# Nanobody substitutions against a HicA family toxin

The target is a type II toxin-antitoxin system HicA family toxin.

Target sequence: MGQRLPPVKWKELVKKLQQFGFSGPFIGGRHPYMVKGNLVLTIPNPHKGDIGIVLLLKILKQARINKDEWLNQ

Starting nanobody, numbered sequentially along the chain: QVQLVESGGGSVQAGGSLRLSCAASGKTFSLYLMGWFRQAPGKEREGVAALIPSSGNRYYADSVKGRFTVSLDNAKNTVYLQMNSLKPEDTALYYCAAAEKSRDRDALTMQINYWGQGTQVTVSA

Predicted complex (target, then binder):
């Protein structure tokens, strides 16, 4: 059984995505985004509270980031 | 099919200004996002600024916010990057990029479909 994926604050998510090679964040409109290669990834900012586990799993899946690699950083 | 051609690069001293242009041609109606990336020697390509033509929303990297402005001339299908208060750290090859509209309304991602050839910006101390 693998480790559970905890919620994260938006700034922590961004910092970790930078470690996975994403540049940004790019802020200006309603939803910030980050970029890796040709992939543009939207990173909604809740402004209060954490990014919940459902959204975080969607972000990691669409960023093509393995859950185990994410947890080991 | 869309083609992107950059111009306006050059050499300036720190504190100076440059304006980059990116002319888009072809089926530009399909474009959703247009923007600028840069790559310095030995570093990964990074996003700089972008805009969404339909809404006018503009986006910036933290390192350039307040100094760079992205804008669009719809009549000419040309995106500009006005770069003010330039620093040696801004030295890079600057690329224009564009992404087409996504039909998947629930997607958090889109793909950059088109890249220009790049234009060099060099900022000396």
């Amino acid at each position: 059984m693998g480790q559970r994926l905890p919620p994260v604050k938006w700034k922590e998510l961004v910092k970790k995505l930078q470690q996975f090679g994403f540049s940004g964040p790019f802020i200006g409109g309603r939803h910030p985004y980050m970029v890796k290669g040709n992939l543009v990834l939207t990173i909604p900012n809740p402004h209060k509270g954490d990014i919940g586990i459902v959204l975080l799993l969607k972000i990691l899946k669409q960023a093509r980031i393995n859950k185990d690699e994410w947890l080991n950083q | 099919q869309v083609q992107l051609v950059e111009s306006g690069g050059g050499s300036v001293q720190a504190g100076g200004s440059l304006r980059l242009s990116c002319a888009a041609s072809g089926k530009t109606f399909s474009l959703y996002l247009m923007g600028w990336f840069r790559q310095a020697p030995g570093k990964e390509r990074e996003g700089v600024a972008a805009l969404i033509p339909s809404s006018g929303n503009r986006y910036y990297a933290d390192s350039v916010k307040g100094r760079f402005t992205v804008s669009l001339d719809n009549a000419k299908n040309t995106v500009y990057l006005q770069m003010n208060s330039l620093k040696p750290e801004d030295t890079a090859l600057y690329y224009c990029a564009a992404a087409e509209k996504s039909r998947d309304r629930d997607a958090l991602t889109m793909q950059i479909n088109y890249w220009g050839q790049g234009t060099q910006v060099t900022v000396s101390a």

All structures here are predictions, and computation rather than experiment decides whether each substitution strengthens, weakens or maintains binding.

## Design 1: Ile112Asn

Replacing Ile112 in the nanobody's CDR3 with asparagine reduces predicted binding. In the parent, the best design so far, Ile112 lies against target Asn38 and Val40 and forms a main-chain hydrogen bond with Asn38. The variant cannot be placed reliably on the toxin, probably because a polar amide is a poor partner for the nonpolar valine.

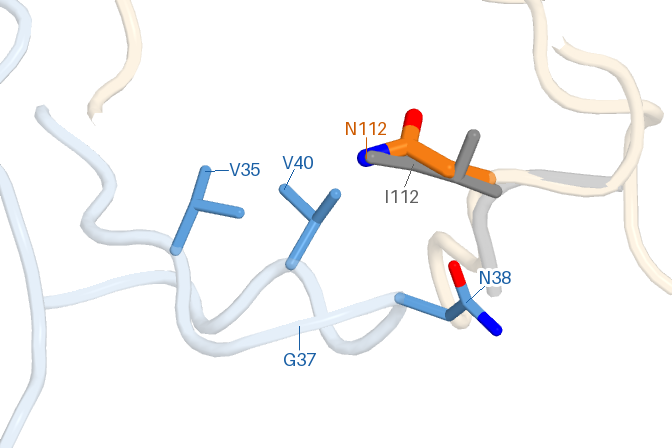
Ile112Asn overlaid on the parent's pose near target Asn38 and Val40, with the old side chain gray, the new one orange and target residues blue. Only one of the repeated predictions is pictured each time, with dashes for its possible hydrogen bonds; the text follows the consensus of the predictions, so the two can differ.

## Design 2: Leu33Met and Leu108Phe

With Leu33Met in CDR1 and Leu108Phe in CDR3, the design ranks lower. Binder Leu33 only grazes target Tyr33. Leu108, however, nestles among target Thr42, Pro44, Lys58, Ile59 and Gln62, and hydrogen-bonds through its backbone to Thr42 and Gln62. A rigid ring may fit this site poorly, but the new pose is uncertain and either substitution could be responsible.

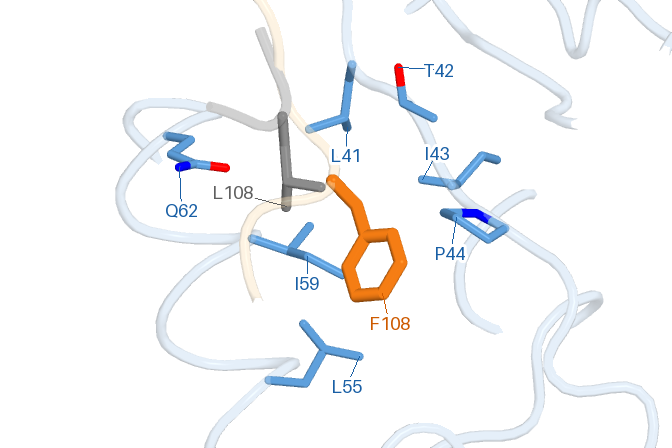
Leu108Phe among target Thr42, Pro44, Ile59 and Gln62.

## Design 3: Tyr59Ser and Ile112Thr

Tyr59Ser in CDR2, combined with Ile112Thr, makes the modelled interface deteriorate. The parent's Tyr59 covers the target loop from Phe26 to Gly29 and reaches target Tyr33. Glycines leave their backbone exposed, offering a surface that suits a flat ring. No dependable pose emerges, perhaps because both replacements are smaller and offer less nonpolar surface.

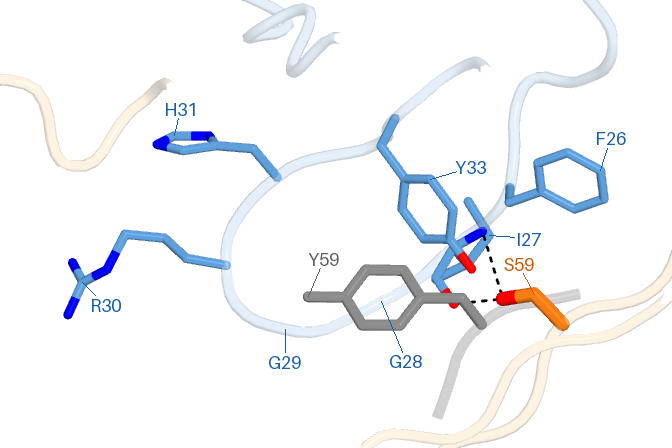
Tyr59Ser beside target Phe26 to His31 and Tyr33.

## Design 4: Tyr59Phe and Leu108Trp

Computed binding goes down when Tyr59Phe accompanies Leu108Trp. Phenylalanine keeps the ring that meets the target loop but lacks the hydroxyl, while tryptophan brings much more bulk to the site between target Thr42 and Ile59. Crowding is plausible, although the unresolved pose leaves the two effects inseparable.

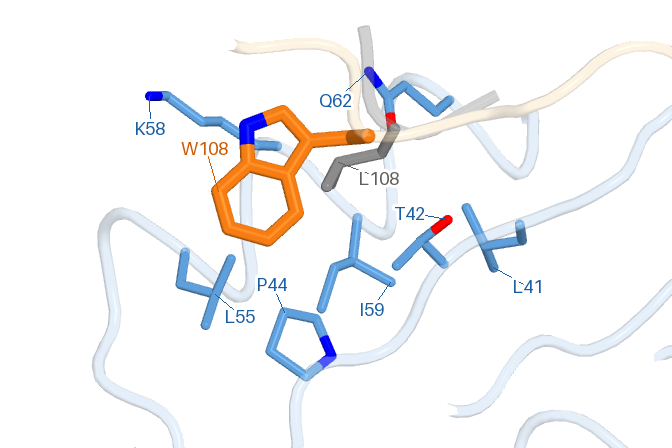
Leu108Trp near target Thr42, Pro44, Lys58 and Ile59.

## Design 5: Leu108Tyr and Ile112Phe

The pair Leu108Tyr and Ile112Phe ranks below the parent. Both substitutions put rings where branched aliphatic side chains meet the target, near Ile59 and Val40 respectively. The variant has no convincing binding mode, which suggests that shape matters at one or both sites.

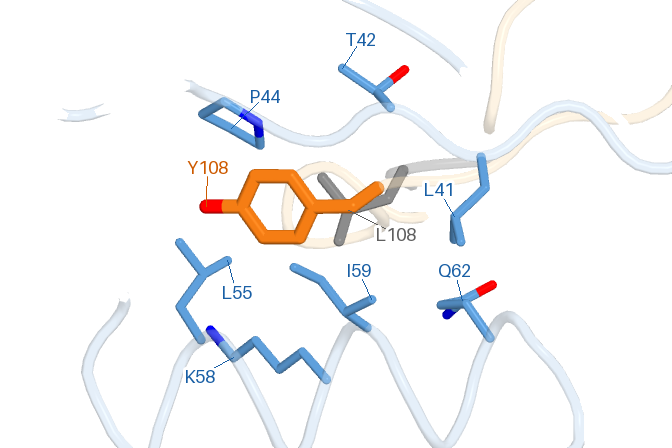
Leu108Tyr with target Thr42, Pro44, Ile59 and Gln62.

## Design 6: Asn57Asp and Tyr59Glu

Two CDR2 substitutions, Asn57Asp and Tyr59Glu, together lower predicted binding. The parent's Asn57 rests on target Gly29, adjoining the patch under Tyr59. The variant adds two negative charges and removes the ring, and its position becomes uncertain. Glutamate is probably a poor cover for target Phe26 and Ile27.

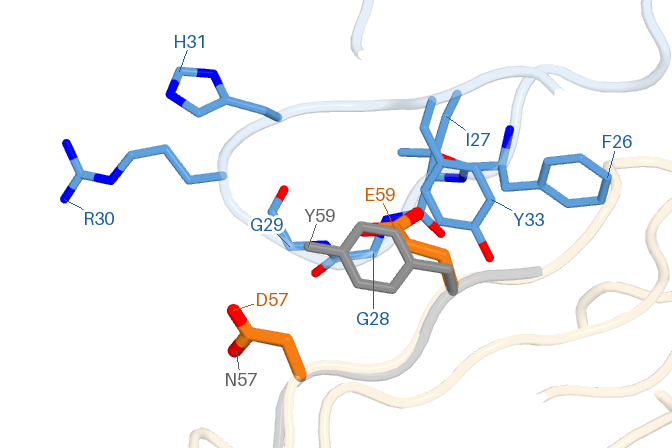
Asn57Asp and Tyr59Glu overlaid on the parent's pose along target Phe26 to His31.

## Design 7: Thr109Ser and Ile112Tyr

The modelled interface deteriorates with Thr109Ser and Ile112Tyr, both in CDR3. The parent's Thr109 contacts target Leu39, Leu41 and Gln62, with a backbone hydrogen bond to the last. Serine removes a methyl group there, while tyrosine adds bulk beside target Val40. Without a trustworthy pose, neither can be singled out.

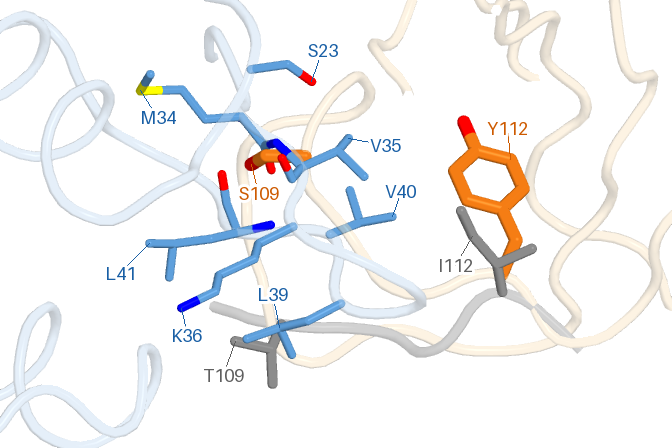
Thr109Ser and Ile112Tyr overlaid on the parent's pose near target Val35, Leu39, Val40 and Leu41.

## Design 8: Thr109Asp and Ile112Leu

Combining Thr109Asp with Ile112Leu reduces predicted binding and leaves the complex poorly defined. Aspartate brings a charge toward target Leu39 and Leu41, where shedding water would be costly. The isoleucine-to-leucine exchange is milder, though its altered branching could also disturb the fit against target Val40.

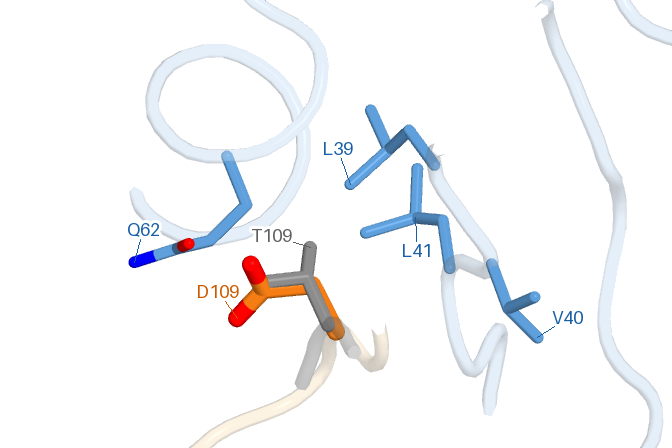
Thr109Asp facing target Leu39, Leu41 and Gln62.

## Design 9: Tyr59Leu and Leu108Asp

A design carrying Tyr59Leu and Leu108Asp ranks lower. Leucine lacks the flat face that tyrosine presents to the target loop, and aspartate puts a carboxylate where leucine meets target Pro44 and Ile59. Either could explain why no reliable arrangement is found.

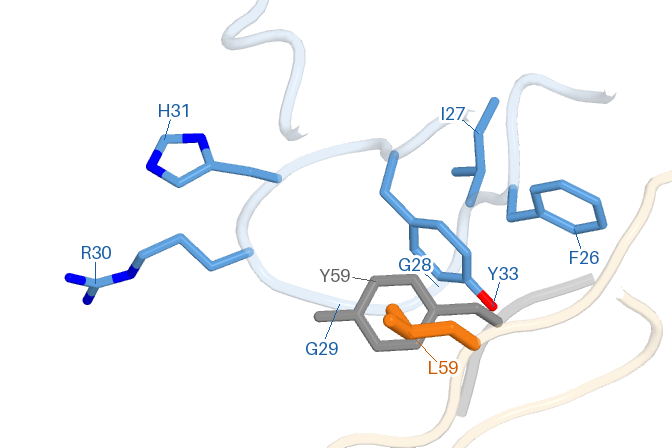
Tyr59Leu against target Phe26 to His31 and Tyr33.

## Design 10: Ala50Val and Asp106Lys

Ala50Val in CDR2 and Asp106Lys in CDR3 send computed binding down. The parent's Ala50 scarcely reaches target Tyr33, while Asp106 has a backbone hydrogen bond with target Lys58. Reversing the charge beside that lysine may cause repulsion, but the pose is doubtful and the larger valine could contribute.

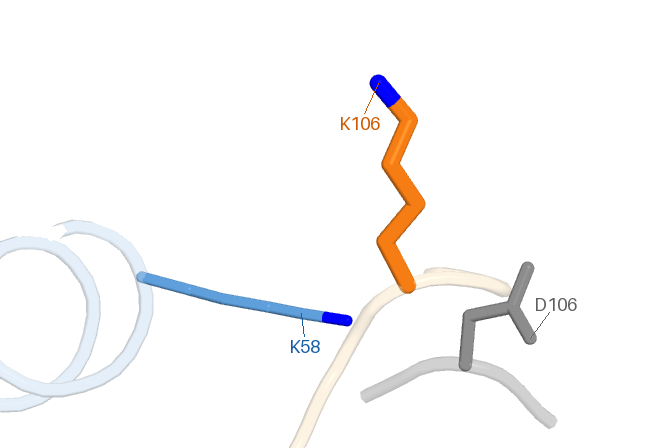
Asp106Lys next to target Lys58.

## Design 11: Tyr59Val and Met110Gln

Predicted binding is reduced by Tyr59Val together with CDR3 Met110Gln. The parent's Met110 pairs its backbone with target Val40 and also lies against that residue. Glutamine is more polar, and valine covers less of the target loop than tyrosine. The model gives no firm placement that would distinguish these costs.

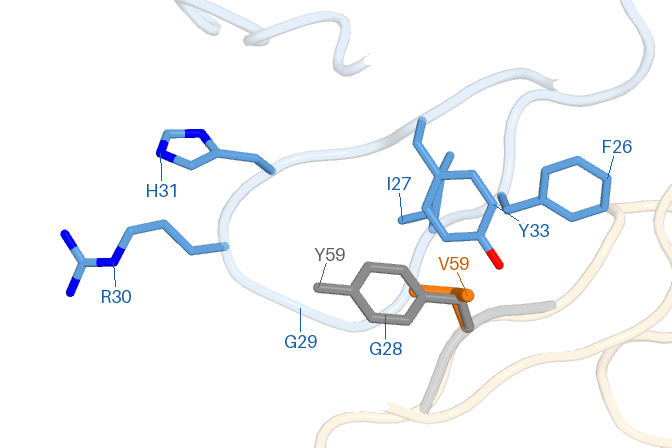
Tyr59Val overlaid on the parent's pose by target Phe26 to His31 and Tyr33.

## Design 12: Asn57Asp

On its own, Asn57Asp improves the modelled interface, and this design becomes the parent. Asp57 touches target Gly29 more lightly than asparagine does, while binder Leu33 gains contact with target Val40. These shifts do not clearly explain the gain, although a negative charge may suit a target loop containing Arg30. The result points to Tyr59Glu as the liability in design 6.

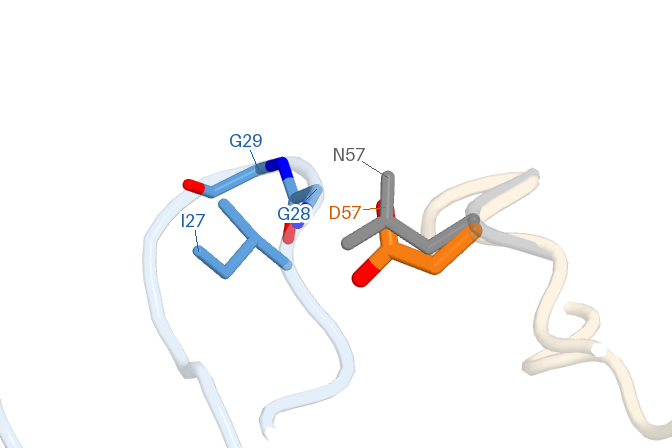
Asn57Asp near target Ile27, Gly28 and Gly29, with the old binder overlaid on the new pose.

## Design 13: Leu108Ile and Thr109Lys

With Leu108Ile and Thr109Lys, computed binding drops sharply. Isoleucine moves the side-chain branch closer to the backbone that hydrogen-bonds with target Thr42. Lysine brings length and charge to threonine's place beside target Leu39 and Leu41. Both are plausible disruptions, but no credible pose is available to confirm either.

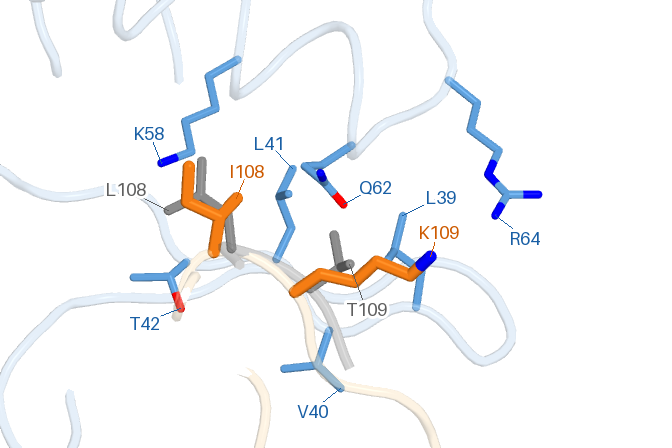
Leu108Ile and Thr109Lys near target Leu41, Thr42, Lys58, Gln62 and Arg64.

## Design 14: Thr109Tyr

The single substitution Thr109Tyr ranks far below the parent. Threonine fits against target Leu39, Leu41 and Gln62, whereas the tyrosine variant has no well-defined placement. The likely inference is that this junction of target strand and helix has too little room for a ring.

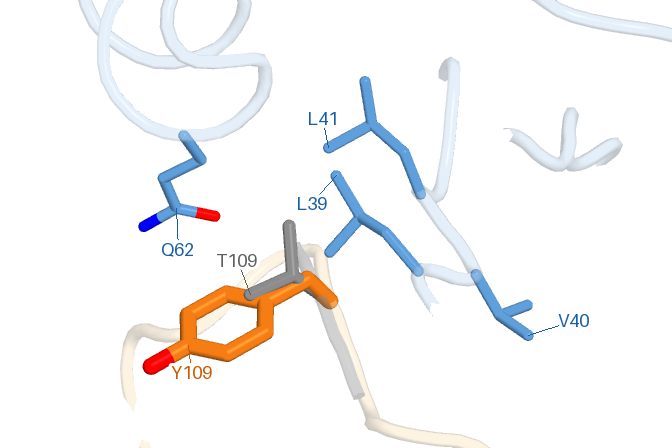
Thr109Tyr beside target Leu39, Leu41 and Gln62.

## Design 15: Leu108Gln

Leu108Gln greatly reduces predicted binding. Glutamine could in principle keep leucine's backbone hydrogen bonds, yet the pose becomes unreliable. Its amide probably cannot replace the compact hydrocarbon contact with target Pro44 and Ile59. Because the substitution comes alone, it ties the loss directly to position 108.

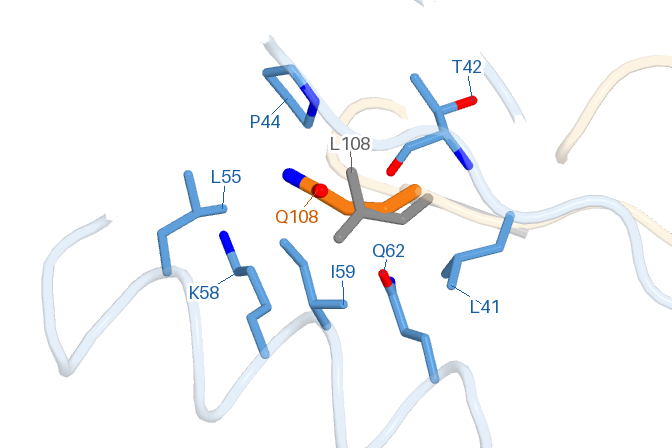
Leu108Gln among target Thr42, Pro44, Ile59 and Gln62.

## Design 16: Asp57Ile

Computed binding goes down with Asp57Ile. The parent's aspartate only brushes target Gly29, so lost packing hardly explains why the complex becomes uncertain. Both asparagine and aspartate fare better here, suggesting that this part of the target loop prefers a small polar partner.

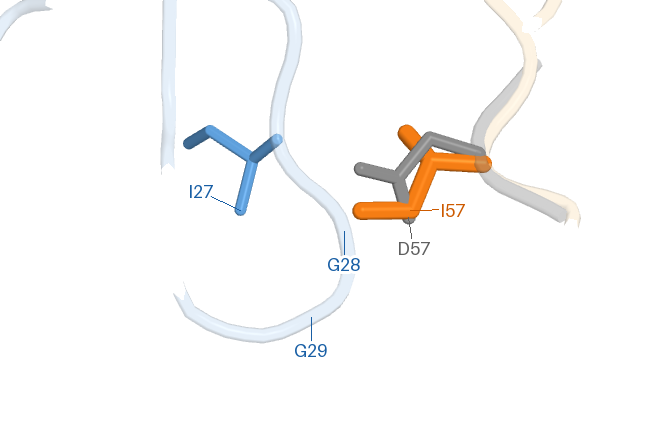
Asp57Ile overlaid on the parent's pose near target Ile27, Gly28 and Gly29.

## Design 17: Ala99Val and Thr109Ala

Ala99Val and Thr109Ala, both in CDR3, greatly improve predicted binding and are carried forward. Val99 lightly touches target Val40, where alanine had no persistent contact. Ala109 gives up threonine's contacts with target Leu39 and Leu41 but stays against Gln62 and forms a backbone hydrogen bond with it.

Elsewhere, binder Leu33 and Met110 no longer rest on target Val40, nor Leu108 on Gln62, so more extensive packing is not the explanation. Alanine may let the backbone settle closer, or valine may support CDR3; their contributions are not separated.

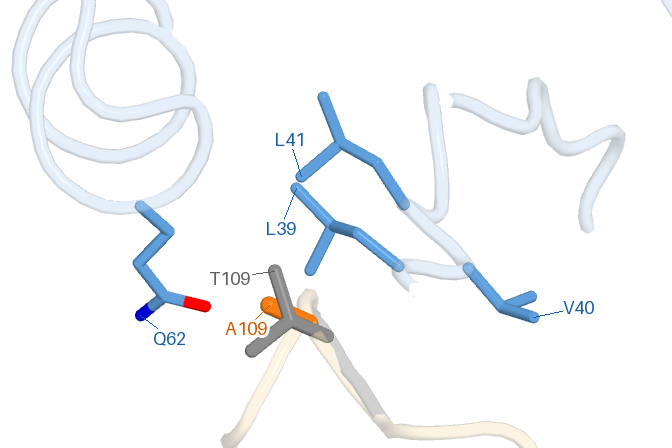
Thr109Ala with target Leu39, Leu41 and Gln62.

## Design 18: Ser102Thr and Met110Tyr

Predicted binding is essentially unchanged by Ser102Thr and Met110Tyr in CDR3, so the parent stays. Neither residue at binder position 102 makes lasting contact with the target. Tyr110 keeps methionine's main-chain hydrogen bond to target Val40, an interaction that needs no particular side chain.

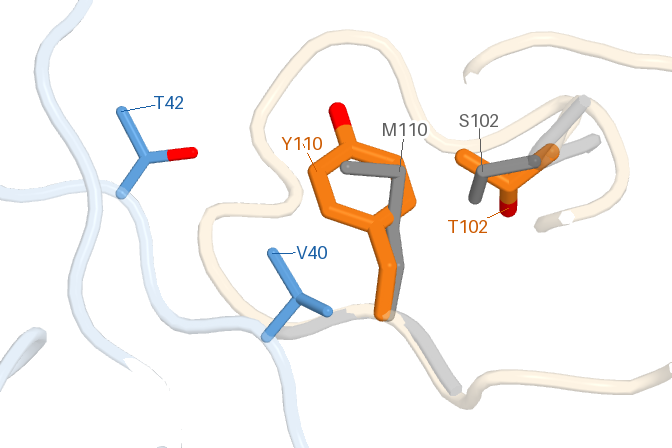
Met110Tyr and Ser102Thr, shown with target Val40 and Thr42.

## Design 19: Ile52Thr and Met110Tyr

Pairing Ile52Thr in CDR2 with Met110Tyr ranks higher, and both are kept. Binder position 52 has no consistent target contact before or after, and Tyr110 again preserves the backbone bond to target Val40. The contacts do not explain the gain. Comparison with design 18 hints at an indirect effect of Thr52, but neither substitution is tested alone.

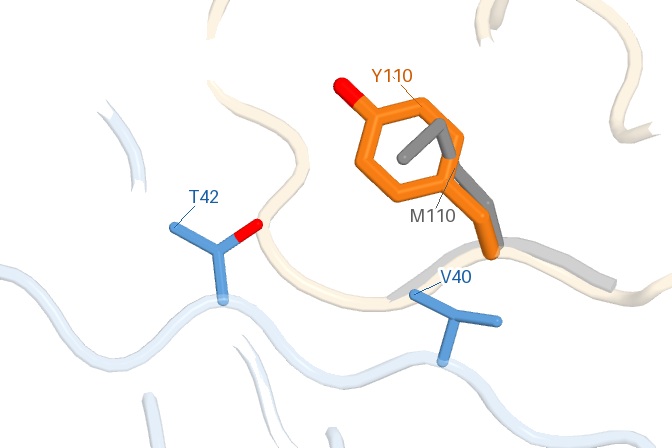
Met110Tyr beside target Val40 and Thr42.

## The final design

Design 19 is the best overall and ranks far above the starting nanobody, with a confidently predicted interface. It carries Ile52Thr, Asn57Asp, Ala99Val, Thr109Ala and Met110Tyr.

Final sequence: QVQLVESGGGSVQAGGSLRLSCAASGKTFSLYLMGWFRQAPGKEREGVAALTPSSGDRYYADSVKGRFTVSLDNAKNTVYLQMNSLKPEDTALYYCAAVEKSRDRDALAYQINYWGQGTQVTVSA

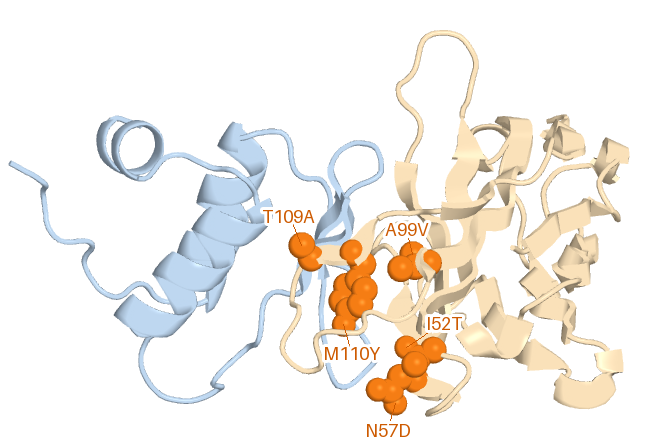
The final complex, with the target pale blue, the binder pale orange and side chains that differ from the start as orange spheres.

## What the predictions favor

Along the target's Asn38 to Thr42 stretch, the predictions favor backbone pairing: binder positions 108, 110 and 112 bond to Thr42, Val40 and Asn38. Position 108 favors leucine, between the target's strand and helix, and position 112 favors isoleucine. Every design replacing either ranks lower, though only the polar amides are tested alone. Position 109 favors a small residue, with alanine in the best design, while position 110 accepts methionine or tyrosine.

At the target's Phe26 to His31 loop, the models favor Tyr59 and Asp57 in the binder. In the final complex, Tyr59 covers the loop and hydrogen-bonds to the backbone of Arg30 and His31, and Asp57 forms a salt bridge with Arg30. Binder Arg58 and Tyr60 add main-chain bonds to target Gly29 and Ile27. The framework also contributes, with Phe37, Ala61 and Trp115 meeting target Val35, Phe26 and Asn38.

The clearest things to avoid are polar amides at binder positions 108 and 112, a bulky ring at 109 and isoleucine at 57. Paired substitutions also argue, less firmly, against replacing Tyr59, putting rings at 108 or 112, charging position 109, or placing a positive charge at 106 beside target Lys58.